Shaping a minibinder against a hydrogenase maturation protease

A phenylalanine on a target helix marks this site, beside a greasy patch of methionine, leucine and cysteine rimmed by acidic side chains. The target is a hydrogenase maturation protease from Acidiferrobacter, or possibly one domain of it, and the binder is a 64-residue minibinder. All structures and binding effects here are predicted by computer, not measured in a laboratory.

Target sequence: MESDAAEVDARSRPAEGRVVVLGLGNILQKDDGVGIHALRWLGADQGLAQTAHFVDGGTASFTLLETIESTESLIVLDAVVFDGRAGDVRVFEGADMDRLLSRRQAGSVHEVSLSEVLDMARLCDGLPVRRALIGVRPGEVSWGDTLSAPAHAALPRVGAEVRRLLRGWCNGSV

Starting binder: MPTFEEVIQEAVEKAAILRKRPGFQVTPEAFNILLQYLGRKAGYEEVPISREERERYVREVYAQ

Backbone model:
């Protein structure tokens, strides 16, 4: 019943639907896996597991379309090359994320462009209205299943940025 | 509720837009993902389509 669903929403403290935190990357290529390492590290935090849906997206592909379109609020964790030092963290929100991905499609460390998946989502009216990319600058991208020291040291900063976005998007109900 | 044919036609139309973006390649796999999403949006659990049909529709997308 529509009235029953609305009544439940009125009594619920969460103001919005589930936020999706999507980790991307290849964990066998050192810092290219930082998005997935960060996802796993955050998943151990019991408070975040109740307020967000954590999804391991592997290397980006069109199979992610359903996940991206399932939410109005999307946080992507990934390795991003930008000016700075290894382990630097930068957040790209909304149109800034879109612009970065459009201009840096060839600079992605992944073979399948996240930009292409997001373009499909937009065409299908499924692009999350609240979206952000938390990028960690990689230091070492080579065969290996561990992060470089700078990338590993970035994980608390990634967590802090996730919490900040959740607080801002959920009216402080994180 | 749209028919399967109508959902498929919508997928072809949207794919034809997507293929015009520089660097975007519509593969049978990408087409099927788009199709199944549109089908689910329309209320179906799955839009039945064979691998051969996916390939045919992709050729149609590029013929437009």
């Amino acid at each position: 019943m529509e009235s029953d669903a609305a009544e439940v929403d009125a009594r619920s403290r969460p103001a919005e639907g589930r936020v999706v935190v999507l980790g991307l990357g290849n964990i066998l290529q050192k810092d290219d896996g930082v998005g997935i390492h960060a996802l796993r590290w955050l998943g151990a935090d019991q408070g975040l597991a109740q307020t967000a849906h954590f999804v391991d997206g592997g290397t980006a592909s069109f199979t992610l379309l359903e996940t991206i379109e399932s939410t109005e609020s999307l946080i992507v964790l990934d390795a991003v090359v930008f000016d700075g030092r290894a382990g630097d963290v930068r957040v790209f929100e909304g149109a800034d994320m879109d612009r970065l991905l459009s201009r840096r499609q060839a600079g992605s460390v992944h073979e399948v462009s996240l930009s292409e998946v997001l373009d499909m989502a937009r065409l299908c009216d499924g692009l999350p209205v609240r979206r952000a990319l938390i990028g960690v600058r990689p230091g070492e991208v080579s065969w290996g299943d561990t992060l470089s020291a700078p990338a590993h040291a970035a994980l608390p900063r990634v967590g802090a940025e996730v919490r900040r976005l959740l607080r801002g998007w959920c009216n402080g109900s994180v | 509720m749209p028919t399967f044919e109508e959902v498929i036609q919508e997928a072809v139309e949207k794919a034809a837009i997507l293929r015009k973006r520089p660097g975007f390649q519509v593969t049978p796999e990408a087409f099927n993902i788009l199709l199944q999403y549109l089908g689910r949006k329309a209320g179906y659990e799955e839009v039945p389509i064979s691998r051969e049909e996916r390939e045919r529709y992709v050729r149609e997308v590029y013929a437009q």

The binder meets the target with its first two helices and the loop between them, covering target F62, M120, L123 and C124 and reaching the acidic E66, E69, E116 and D119. Each variant is made from, and compared with, the best design so far.

Q: Would the K14W variant be expected to bind less well than the starting design?

A: Yes, much weaker binding is predicted. Binder K14, in the first helix, lies against target L123 and C124. The variant has no reliable modelled placement, so its contacts are unknown, but a rigid indole may not fit where a flexible lysine does.

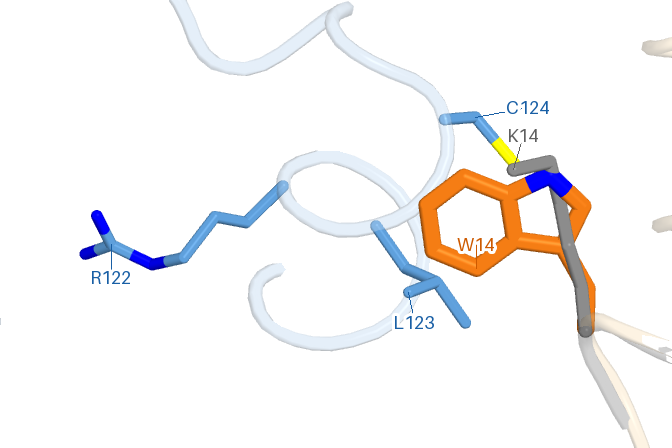
K14W laid onto the earlier pose near target R122, L123 and C124, with the old side chain gray, the new one orange and target residues blue. Here and below, any dashes link polar atoms that lie close in one sampled model; the description keeps to bonds found in a majority of the models.

Q: Is F24P/K41A predicted to make this a better binder?

A: No, a far worse one, with no dependable pose. Binder F24, in the loop, rests against target F62 and E116, while K41, in the second helix, hydrogen bonds to the backbone of target C124. The pair removes both an aromatic ring and a hydrogen bond donor, and either loss could be responsible.

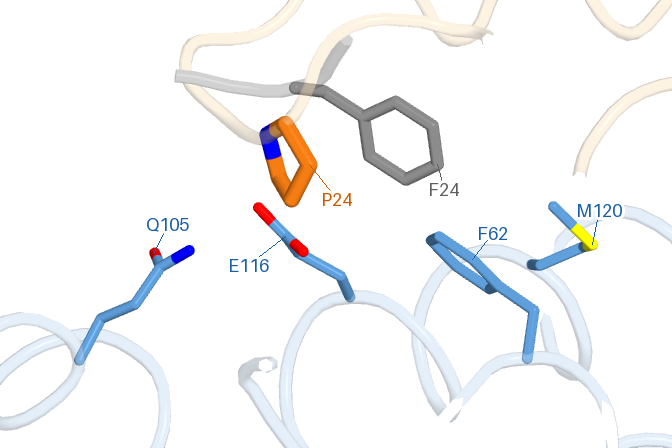
F24P laid onto the earlier pose, with target F62, Q105, E116 and M120.

Q: Does K41D reduce the predicted affinity?

A: Yes, it reduces it, and the pose becomes uncertain. Aspartate is shorter than lysine and cannot donate the hydrogen bond to target C124. It also brings negative charge to an acidic neighborhood, which plausibly adds repulsion.

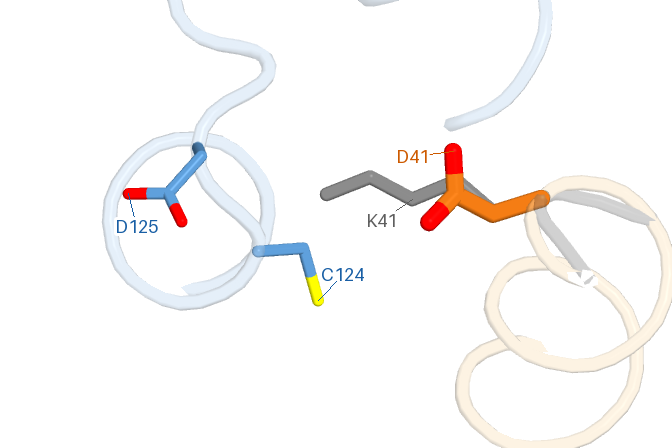
K41D laid onto the earlier pose, with target C124 and D125.

Q: Is the L34A variant expected to keep, gain or lose binding?

A: It is likely to lose a great deal. Binder L34, in the second helix, sits against target M120. No trustworthy pose emerges with alanine, whose methyl group probably leaves a hollow in the hydrophobic middle of the interface.

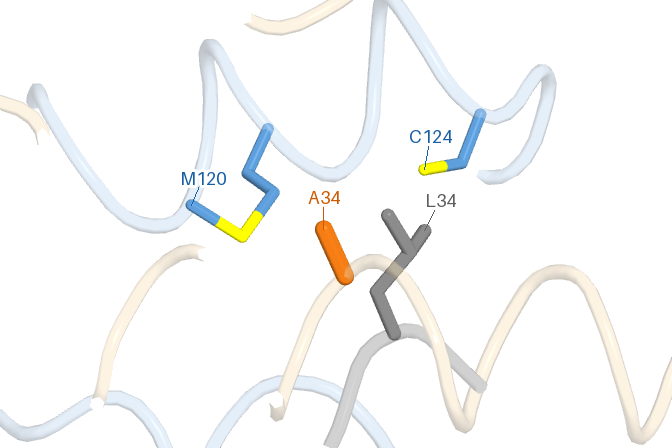
L34A with target M120 and C124.

Q: Is weaker binding expected from L38A?

A: Yes, weaker binding is predicted, with no clear placement on the target. Binder L38, one helical turn beyond L34, only grazes target C124. So slight a contact hardly explains the loss; the leucine may instead support the binder's own fold.

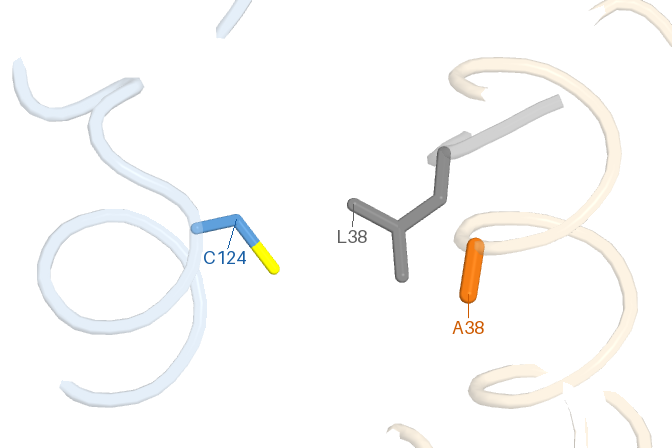
L38A with target C124.

Q: Does R21H/F24Y make a better binder in the predictions?

A: No, a worse one, and its pose is unresolved. In the loop, binder R21 forms a salt bridge with target D119, which a shorter, mostly neutral histidine is unlikely to keep. Tyrosine retains the ring of F24 but adds a hydroxyl near target F62 and E116. This variant alone cannot separate the two effects.

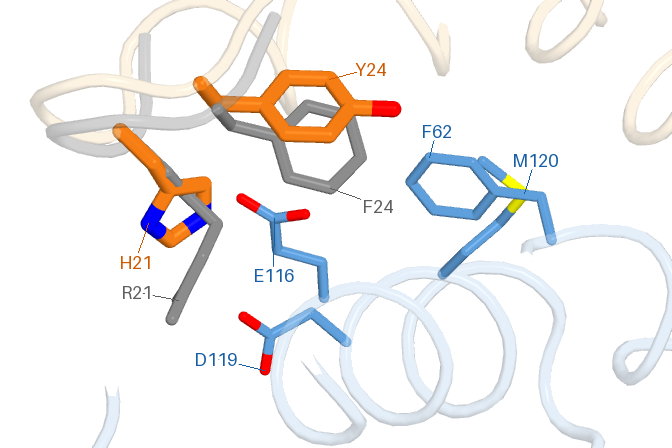
R21H/F24Y laid onto the earlier pose, with target F62, E116, D119 and M120.

Q: Does L18Y/R40H lower the computed affinity?

A: Yes, it lowers it, leaving no settled pose. Binder L18, in the loop, nestles against target M120 and L123, and R40, in the second helix, makes a salt bridge with target E66. Tyrosine may crowd the first spot and histidine may weaken the charge pairing at the second, but neither can be blamed individually.

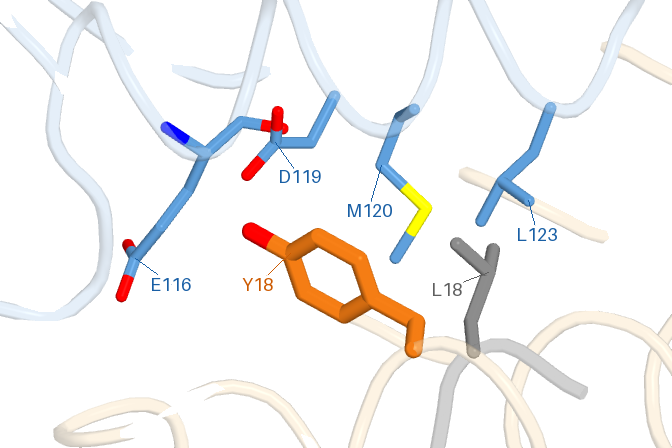
L18Y with target E116, D119, M120 and L123.

Q: Should the I17A variant be expected to keep, gain or lose binding?

A: It probably loses binding, though the prediction leaves some doubt. Binder I17, in the first helix, leans on target L123. The variant cannot be placed with confidence, and alanine may be too small to cover that leucine.

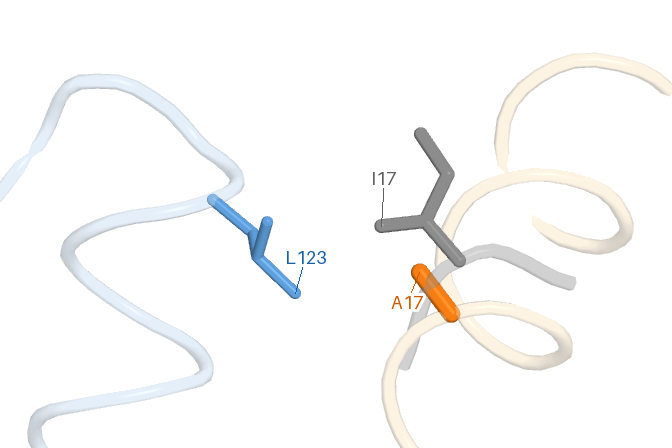
I17A with target L123.

Q: Would L18V/L34Y be expected to bind less well than the best design so far?

A: Yes, far weaker binding is predicted, without a credible pose. Both binder leucines touch target M120, and L18 also meets L123. Valine shortens one, while tyrosine makes the other bulkier and more polar. Together with L34A, this suggests a close fit around the methionine, although the two substitutions are not separated here.

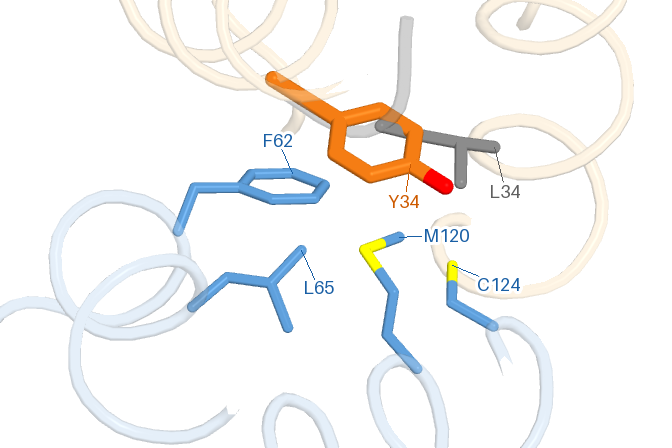
L34Y with target F62, L65, M120 and C124.

Q: Is K41W predicted to improve the binder?

A: No, it is predicted to be far worse, and no firm pose is found. Tryptophan replaces the amine that reaches the backbone of target C124 with a large, uncharged ring. Since alanine, aspartate and tryptophan all appear in variants predicted to be weaker, this position seems to suit a long, positive side chain.

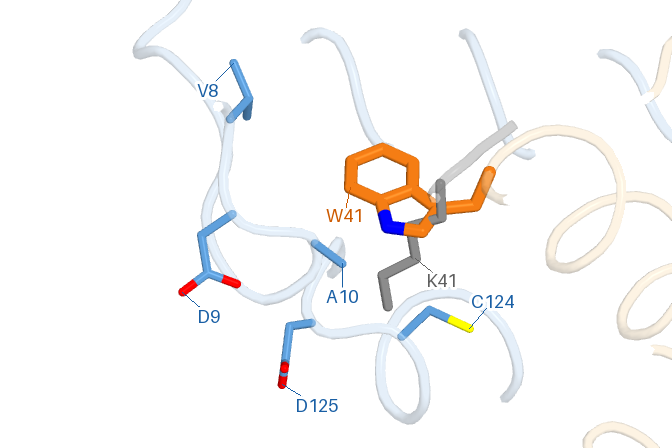
K41W with target V8, D9, A10, C124 and D125.

Q: Does R21H on its own reduce the modelled affinity?

A: Yes, it reduces it, and the placement is again uncertain. The likely cause is the loss of arginine's reach and charge opposite target D119. This substitution could account for the earlier R21H/F24Y result, so the effect of tyrosine at binder position 24 remains open.

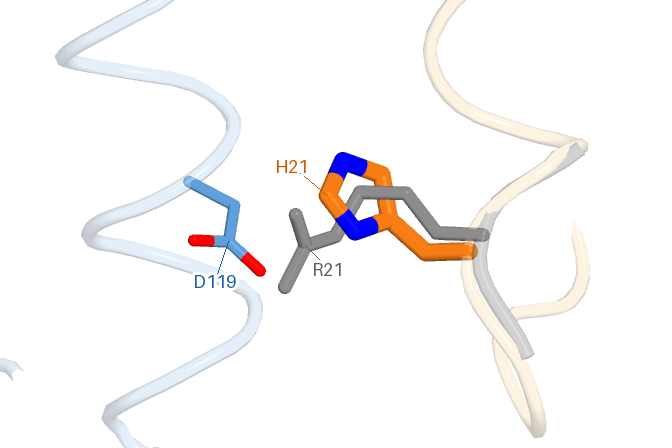
R21H laid onto the earlier pose, with target D119.

Q: What is expected of F24D/R40M: binding kept, gained or lost?

A: A large loss is likely, with no convincing pose. Aspartate removes the binder ring beside target F62 and puts a negative charge near target E116. Methionine cannot keep the salt bridge from binder position 40 to target E66. Both look unfavorable, but their shares are unknown.

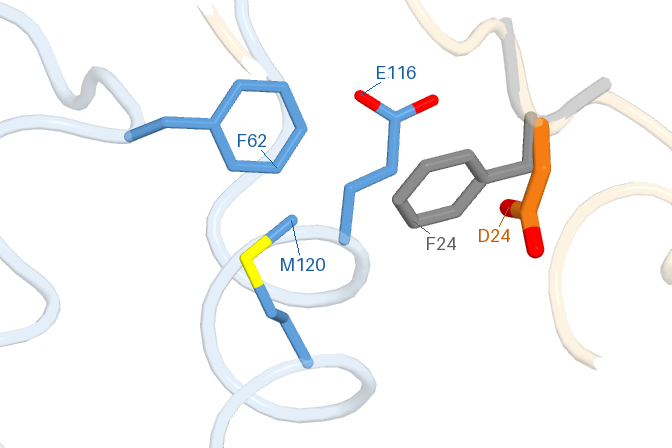
F24D laid onto the earlier pose, with target F62, E116 and M120.

Q: Would the A30L variant be expected to bind less well?

A: No, comparable binding is predicted. Binder position 30, in the second helix, touches target F62 as either alanine or leucine, and binder K41 picks up a contact with target E69. There seems to be room for extra hydrophobic bulk but no reward for it, and the starting design remains the best so far.

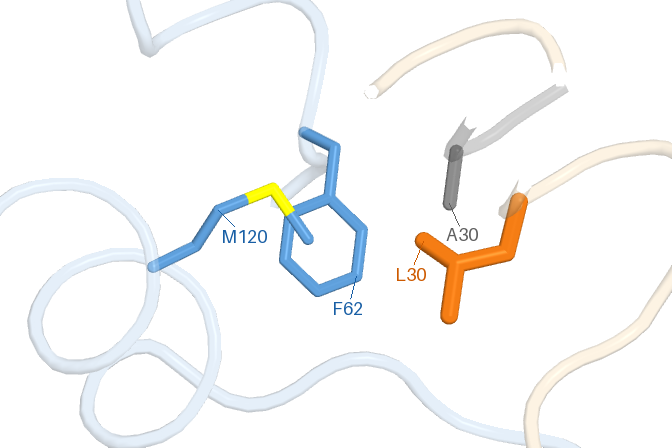
A30L with target F62 and M120.

Q: Does F4K make this a better binder, as modelled?

A: Yes, a far better one, and F4K is carried forward. Binder position 4, early in the first helix, has no lasting contact with the target as either residue. Binder K41 gains a contact with target E69, but it did so with A30L too, without benefit, so the contacts do not explain the gain. Lysine might favor the binder's fold or complement the target's negative charge from a distance.

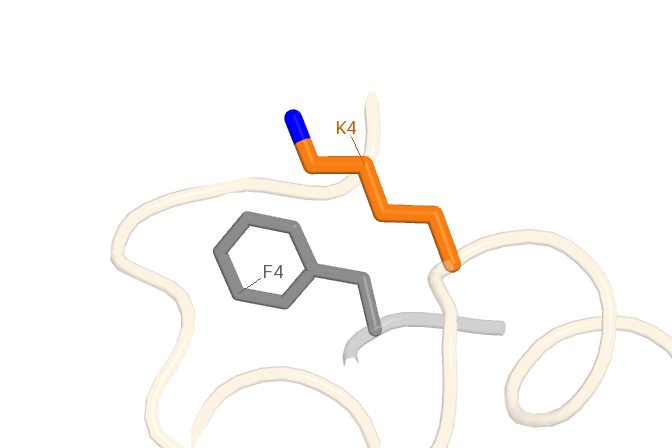
F4K, with no target residue close enough to be drawn.

Q: Does A30D reduce the predicted affinity of the F4K design?

A: No, it raises it, and A30D is kept. In this background, binder position 30 only brushes target F62, before and after, so the contacts offer no explanation. Aspartate often stabilizes the start of a helix, and it may do so here in a way that alanine and leucine cannot.

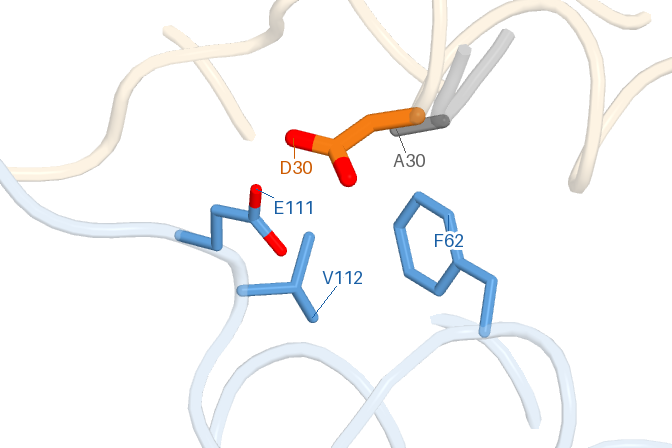
A30D with target F62, E111 and V112.

Q: Is A15F/R19P expected to keep, gain or lose binding?

A: It is likely to gain, and both substitutions join the best design so far. Binder A15, in the first helix, scarcely reaches target M120, whereas F15 lies against both M120 and F62. In the loop, R19 has no consistent target contact, while P19 rests against target D119. The gain comes even though binder R21 loses its salt bridge to D119 and binder L34 loses a contact with F62. The ring may fill a hydrophobic gap and the proline may stiffen the loop, but the credit belongs to the pair.

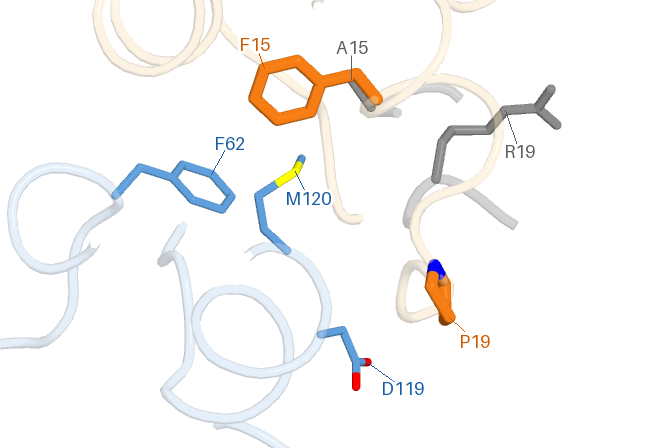
A15F/R19P with target F62, D119 and M120.

Q: Would G23D be expected to bind less well than the best design so far?

A: No, comparable binding is predicted, and G23D is not carried forward. Binder G23, in the loop, skims target V109, and aspartate extends this light touch to A106, S108 and H110. Binder Q25 also gains contact with V109, including a hydrogen bond between backbones. These additions at the rim may be too exposed to matter, or may be offset by the loss of glycine's flexibility.

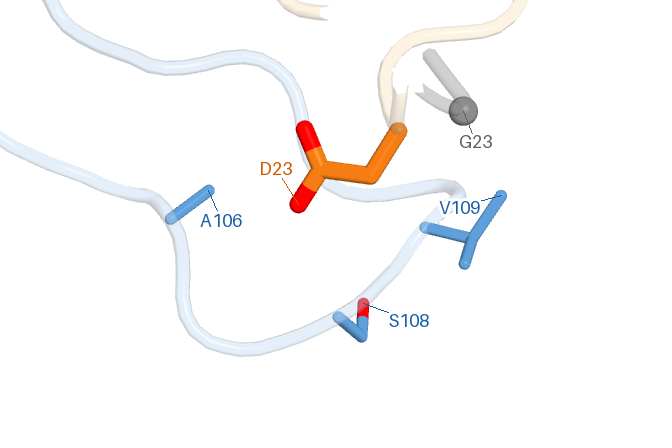
G23D with target A106, S108 and V109.

The best design overall carries F4K/A15F/R19P/A30D. It is predicted to bind far better than the start, with a confidently modelled interface.

Final binder: MPTKEEVIQEAVEKFAILPKRPGFQVTPEDFNILLQYLGRKAGYEEVPISREERERYVREVYAQ

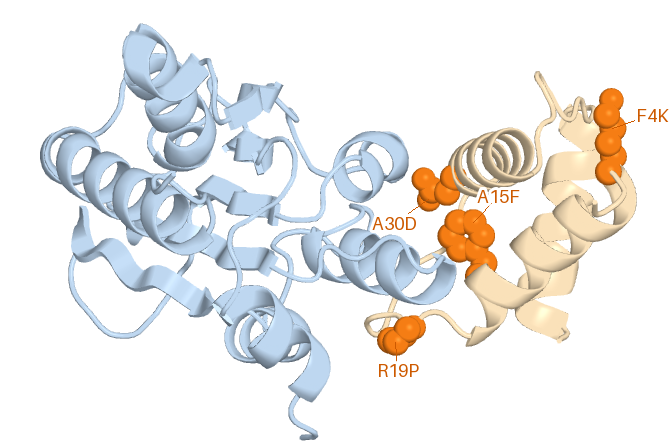
The whole final complex, with the target pale blue, the binder pale orange and the side chains that differ from the start as orange spheres.

The predictions favor a snug hydrophobic cover over target F62, M120, L123 and C124. Binder F15, I17, L18, I33 and L34 supply it, along with the stem of K14, whose hydrogen bond goes to the L123 backbone. Binder F24 lies against target V112 and E116, and Y37 touches L65 and C124 while hydrogen bonding to E69, although neither aromatic is tested alone.

Around that center, the predictions favor long, positive side chains facing the target's acids. In the final model, binder R21 pairs with E116 and hydrogen bonds to S113 and the E111 backbone, R40 pairs with E66, and K41 pairs with E69 while holding the C124 backbone. They also favor lysine at binder position 4, aspartate at 30, and proline at 19 together with F15.

They argue against trimming L34, L38 and probably I17 to alanine, against tryptophan at 14 or 41, and against giving up the positive charge at 21 or 41. Extra bulk at 30 and extra rim contacts near 23 bring no predicted gain.